# Substitutions in a nanobody against glycerol dehydratase

## The starting design

The target is a glycerol dehydratase sequence from Clostridium: MINHYLDKPAIVIYKNKDIKNVVDFDELLWGIEEENIPCRVDIKDEKSAEKLAYKAAQDSKLGIGIGIGNDNRLVITHSKLNFGETLFDVDLERDVYILRNLGSNAARIVKGVPLKKYKD

The binder is a nanobody (VHH) of 124 residues: QVQLQESGGGLEQAGDSLRLSCAASGLILSLSLMGWFRQAPGKEREFVAYIEPVSGSTYYTNSVKGRFTISRDNAKNTVYLQMNSLKPEDTAVYYCARAVRVDLVSDEGDYQYWGQGTQVTVSS

The predicted pose of the binder on its target:
Amino acid sequence: MINHYLDKPAIVIYKNKDIKNVVDFDELLWGIEEENIPCRVDIKDEKSAEKLAYKAAQDSKLGIGIGIGNDNRLVITHSKLNFGETLFDVDLERDVYILRNLGSNAARIVKGVPLKKYKD
Amino acid sequence: QVQLQESGGGLEQAGDSLRLSCAASGLILSLSLMGWFRQAPGKEREFVAYIEPVSGSTYYTNSVKGRFTISRDNAKNTVYLQMNSLKPEDTAVYYCARAVRVDLVSDEGDYQYWGQGTQVTVSS
């Protein structure tokens, strides 16, 4: 009972404190929001996107964690995957519209529905 | 680590069927985007099919749509390619691969782990 606030189902996003690319980040959040899956964002000291994603997935009741690191990577993983295993691992300096589809696809993994195709 | 091993290739006649298998280890298949590629003699390796994590939704290149079916058995950690109505143009080495990117529709560069391939030869 005392932990019901910490039990809210959400995709968890851990973002390194020093990364500056706010505009690209909004596209990720909009992608998740359009799929009607809740998410929460916390700021962390950890620099590695992979470590951030792993921890975020462990803290997510929905089993999906996203890590955004000072290594300029965005990593998405699942709570059932071991450290070093990922669903998606992308370079944040890539095209901004990939981030919106990436957010949508993180949510679609939760929902168990087909992923959005981005480039054919 | 991650290992993929294809099997089931062989010599077939046009119109025949063949099923390829891809035994995977070091990964969770239900959480993996898996694909098949093929390389004909003198050609670049080309996309054939993929199957998505979780949903199992599938996608095919136009030349095989309706004839080939990608599937998986999560309990056996194995991906399959059922190839029906084979044509001489299907002659190639077939590769199984695991993707690591969200935009991995048909680009081999977005697949990180590869099997060694299995030869399929279709005579007329």

Numbering runs sequentially along each chain, without an antibody scheme. All structures and binding changes here are predictions, not measurements.

The nanobody engages the target through its three CDR loops. In CDR1, Ile28 rests against target Lys80, and Leu31 against His78 and Leu81. CDR2 follows the target from Ile109 to Lys117, with binder Glu52 hydrogen bonding to the backbone of target Leu115. In CDR3, Val102 meets target Phe88, and Asp103 meets Tyr118.

Each candidate is made from, and compared with, the template: the best design so far.

## Threonine in place of Ser55, phenylalanine in place of Ser57

This CDR2 pair is predicted to weaken binding greatly. The serines lie against target Val113 and Pro114, whereas the candidate cannot be placed reliably. Crowding is plausible, but neither substitution can be singled out.

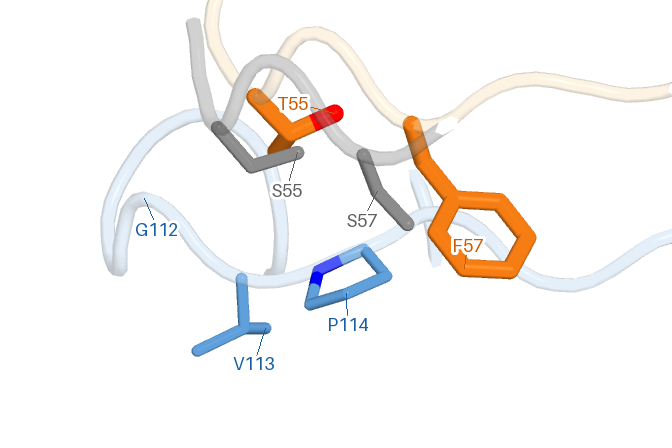
Thr55 and Phe57 near target Gly112, Val113 and Pro114, with old side chains gray, new ones orange and target residues blue. These views use one predicted model apiece and draw its polar contacts as dashes; the text goes by what most predictions agree on, which may be fewer bonds.

## Leucine in place of Arg101

Leucine at this CDR3 position scores below the template. Arginine only grazes target Leu87 and Asp89, while leucine settles against Val90. The added hydrophobic contact looks favorable, so the contacts leave the decline unexplained.

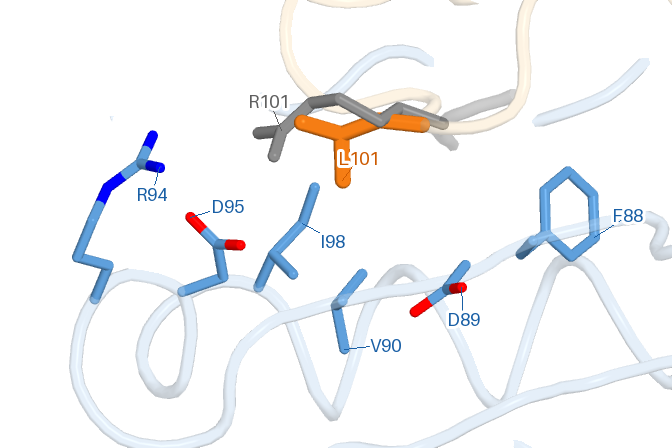
Leucine in place of Arg101, with target Phe88, Asp89 and Val90.

## Methionines in place of Ile28 and Ser55

Together, these methionines are expected to reduce affinity. Met28 still meets target Lys80, and Met55 adds Gly112 to the serine's contacts. CDR3 gains hydrogen bonds to target Gly84 and Glu85, but binder Glu52 loses its hold on Leu115 and Ser57 leaves Pro114. Those CDR2 losses may outweigh the gains.

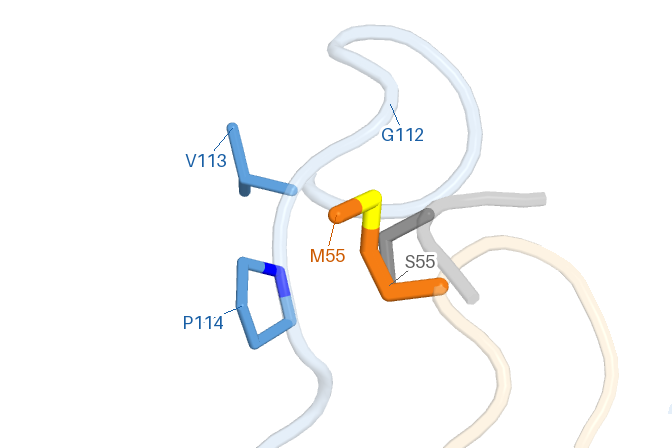
Methionine in place of Ser55, beside target Gly112, Val113 and Pro114.

## Alanine in place of Val102

Shortening this CDR3 side chain is predicted to boost binding. Alanine keeps valine's contact with target Phe88, which suggests that a methyl group suffices and the branched side chain fits less comfortably. The candidate becomes the template.

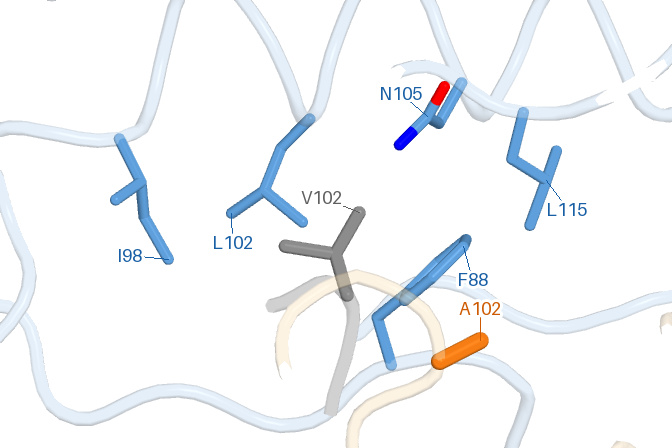
Alanine in place of Val102, with target Phe88, Ile98, Leu102 and Leu115.

## Threonine in place of Ile28, phenylalanine in place of Val105

This candidate is expected to be a stronger binder. Where isoleucine leans on target Lys80, threonine meets Leu81 and hydrogen bonds to Glu85 through both backbone and side chain. In CDR3, Val105 has no consistent partner, but phenylalanine reaches target Leu115 and Lys117. Binder Val100 also gains backbone pairing with target Asp89.

A hydroxyl suits a carboxylate, and a ring suits a nonpolar surface, so either substitution could contribute. Both are carried forward.

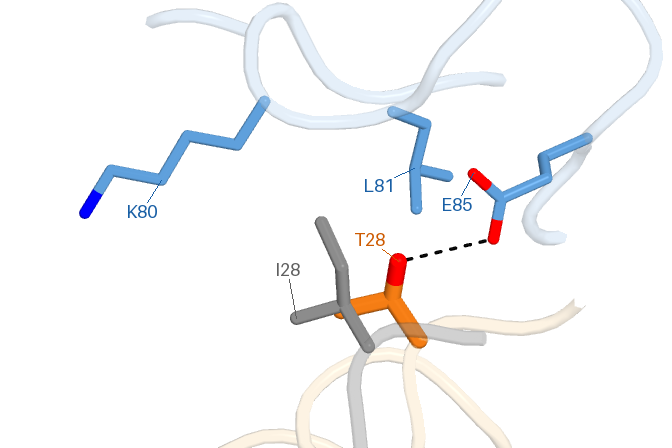
Threonine in place of Ile28, beside target Lys80, Leu81 and Glu85.

## Phenylalanine in place of Ala99, glycine in place of Arg101

These CDR3 substitutions are predicted to strengthen binding. Ala99 merely brushes target Leu87, whereas phenylalanine lies against Phe88. In the template, Arg101 forms a salt bridge with target Asp95 and a hydrogen bond to Tyr97, but sits near the like-charged Arg94. Glycine gives these up and takes over from Val100 in pairing with the Asp89 backbone.

Binder Ala102 now reaches target Val90, and Asp103 reaches Ile98, suggesting a more closely seated loop. The pair joins the template.

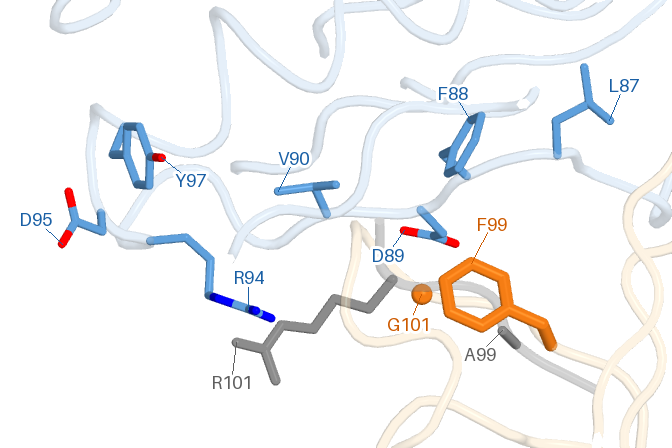
Phe99 and Gly101 with target Phe88, Asp89, Arg94 and Asp95.

## Valine in place of Glu52

A much weaker binder is expected from this CDR2 substitution. Glutamate lies along target Pro114 and Leu115 and hydrogen bonds to the Leu115 backbone. With valine, no dependable complex emerges. Its side chain cannot accept that bond, which probably helps anchor the loop.

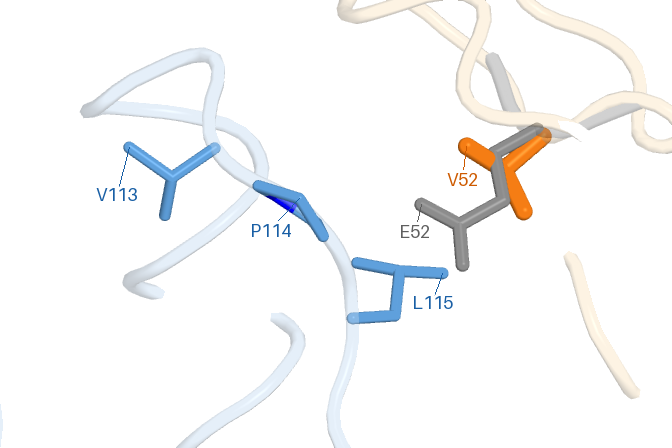
Valine in place of Glu52, laid onto the earlier design's pose near target Val113, Pro114 and Leu115.

## Asparagine in place of Asp103

Predicted binding is essentially unchanged by this substitution. Asparagine touches target Ile98 and Tyr118 just as aspartate does, so the negative charge appears dispensable. The template keeps aspartate.

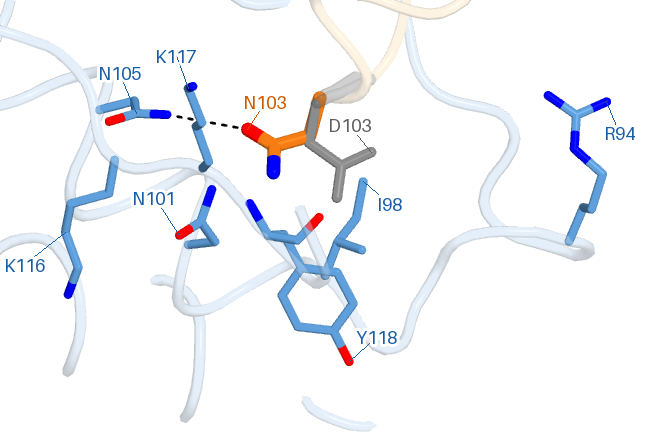
Asparagine in place of Asp103, with target Arg94, Ile98 and Tyr118.

## Arginine in place of Ser32, lysine in place of Tyr50

The candidate scores far below the template. Ser32 in CDR1 and Tyr50 in CDR2 only skim target Glu85 and Lys117, respectively, yet replacing them leaves the binding mode uncertain. Arginine might crowd its site, or lysine might repel Lys117, but their effects cannot be separated.

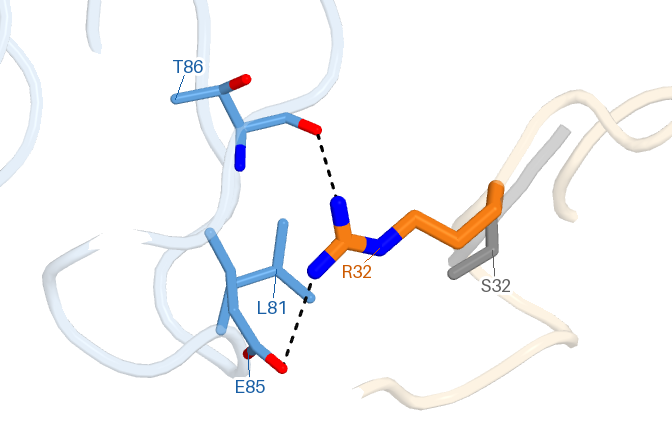
Arginine in place of Ser32, near target Leu81, Glu85 and Thr86.

## Aspartate in place of Phe99, glycine in place of Asp103

This combination is predicted to diminish binding. Aspartate loses the ring's contact with target Phe88 and only brushes Leu87. Gly103 trades contacts with target Ile98 and Tyr118 for a backbone hydrogen bond to Tyr118, and pairing with Asp89 slips from Gly101 back to Val100. Lost nonpolar contact at either position may be responsible.

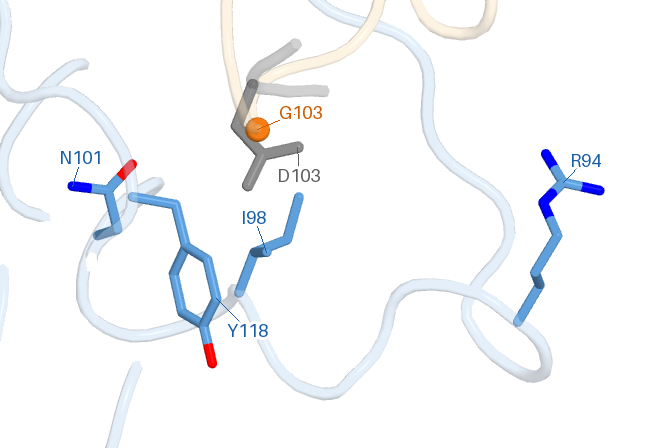
Glycine in place of Asp103, with target Ile98 and Tyr118.

## Arginine in place of Gly101

Restoring arginine is expected to reduce affinity. The salt bridge to target Asp95 returns, along with the closeness to Arg94. Backbone pairing with Asp89 moves to Val100, while binder Ala102 and Asp103 lose target Val90 and Ile98. This single reversal shows that glycine itself contributes, probably by letting the loop lie close.

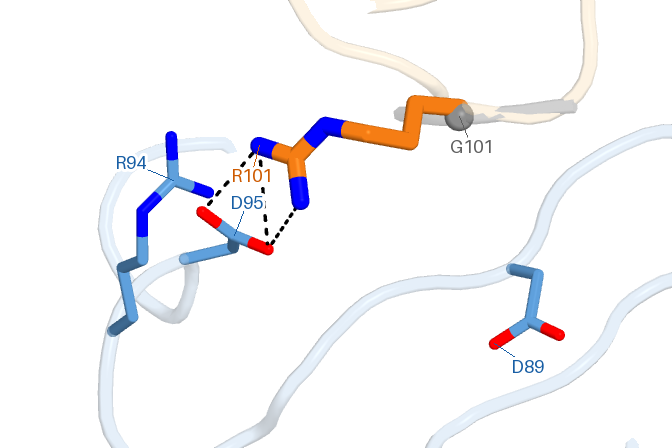
Arginine in place of Gly101, with target Asp89, Arg94 and Asp95.

## Tryptophan in place of Gly101, serine in place of Phe105

These substitutions are predicted to weaken binding sharply. Tryptophan reaches target Ile98 and Tyr118 but forfeits glycine's bond to Asp89. Serine keeps neither of phenylalanine's partners, now target Phe88 and Leu115. Binder Phe99, Ala102 and Asp103 also lose contacts, so the combination appears to unseat much of CDR3.

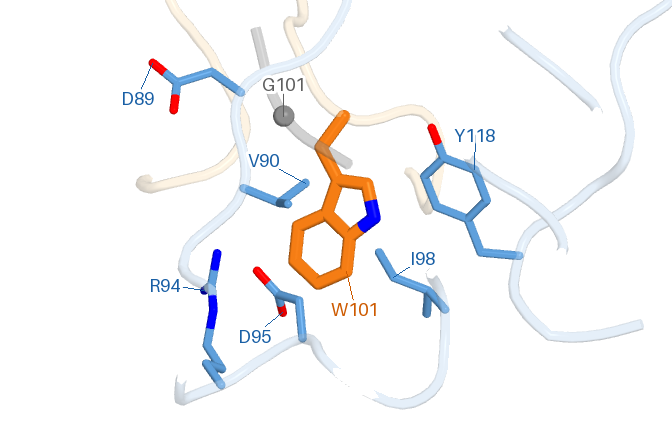
Tryptophan in place of Gly101, with target Asp89, Ile98 and Tyr118.

## Asparagines in place of Glu52 and Pro53

Affinity is expected to fall steeply with this CDR2 pair. In the template, Glu52 holds the target Leu115 backbone and Pro53 rests on Ile109, but the candidate has no trustworthy placement. Asparagine may be too short to replace glutamate, and removing proline may loosen the loop.

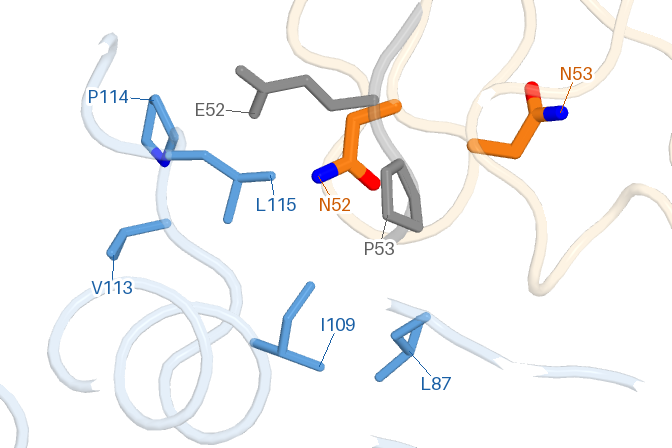
Asn52 and Asn53, laid onto the earlier design's pose near target Ile109, Pro114 and Leu115.

## Leucine in place of Gly101

Leucine here scores far below the template. It meets target Phe88, but binder Phe99 loses that partner and position 101 no longer bonds to Asp89. Further away, binder Thr28 loses its side-chain bond to Glu85. Like arginine, leucine seems to disturb the fit that glycine allows.

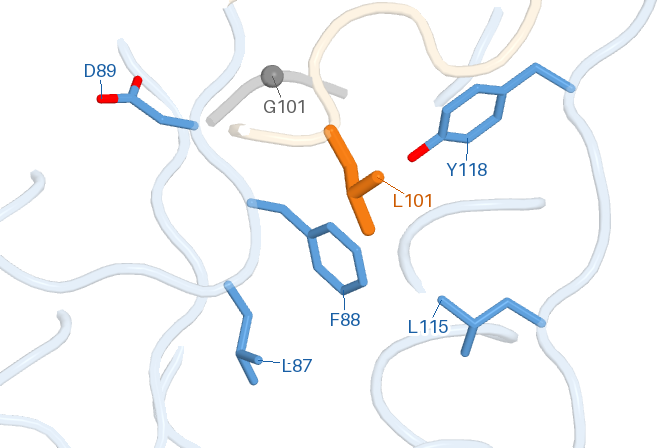
Leucine in place of Gly101, with target Leu87, Phe88 and Asp89.

## Phenylalanine in place of Leu27

This CDR1 substitution is predicted to diminish binding. Leucine hardly reaches target Glu85, while phenylalanine lies against it and bonds to it through the binder backbone. Neighboring Thr28, however, loses its side-chain hydrogen bond to Glu85, apparently a poor exchange.

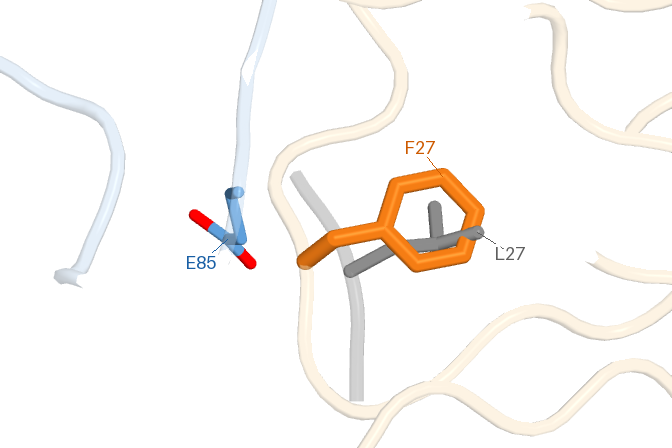
Phenylalanine in place of Leu27, beside target Glu85.

## Tryptophan in place of Thr28

The tryptophan candidate is expected to be a weaker binder. It keeps the contact with target Leu81 and the backbone bond to Glu85, and adds a bond to the Lys80 backbone. Threonine's side-chain bond to Glu85 disappears, however, again suggesting that this interaction is valuable.

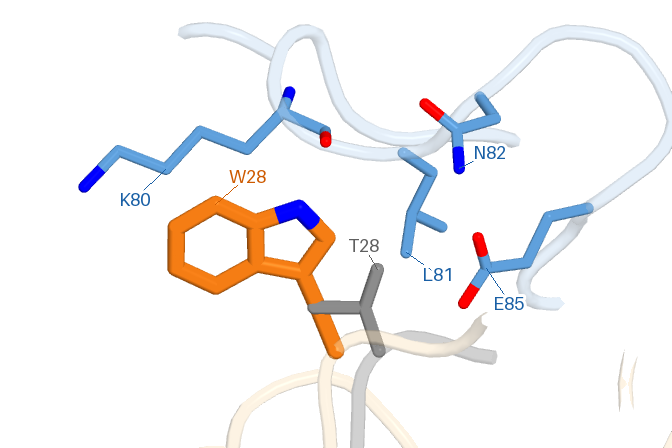
Tryptophan in place of Thr28, with target Lys80, Leu81 and Glu85.

## The resulting design

The best design carries Thr28, Phe99, Gly101, Ala102 and Phe105: QVQLQESGGGLEQAGDSLRLSCAASGLTLSLSLMGWFRQAPGKEREFVAYIEPVSGSTYYTNSVKGRFTISRDNAKNTVYLQMNSLKPEDTAVYYCARFVGADLFSDEGDYQYWGQGTQVTVSS

It is predicted to bind far more strongly than the starting design, and its interface is modelled with confidence.

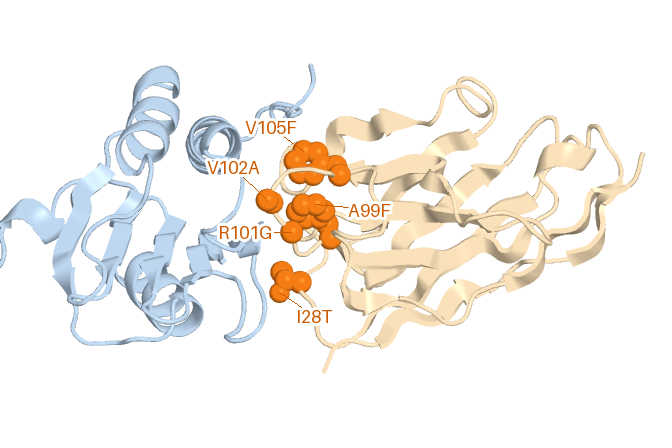
The final complex, with the target pale blue, the binder pale orange and side chains that differ from the start as orange spheres.

## What this target wants from a binder

The predictions favor a CDR3 that lies close along the target strand from Phe88 to Val90. Glycine at binder position 101 pairs with the Asp89 backbone, and a small alanine suits position 102. Phenylalanines at 99 and 105 cover target Phe88 and Leu115, although neither is tested alone. Position 103 accepts aspartate or asparagine.

In CDR1, the predictions favor threonine at 28, hydrogen bonded to target Glu85, with Leu31 against His78, Lys80 and Leu81. In CDR2, they favor keeping Glu52 on the target Leu115 backbone, Pro53 against Ile109, and the small serines at 55 and 57.

The substitutions to avoid are bulky residues at binder position 101, aromatic rings at 27 or 28, and shorter replacements for Glu52, along with the paired positive charges at 32 and 50. On this surface, a new side-chain contact is often predicted to be worth less than the hydrogen bond it displaces.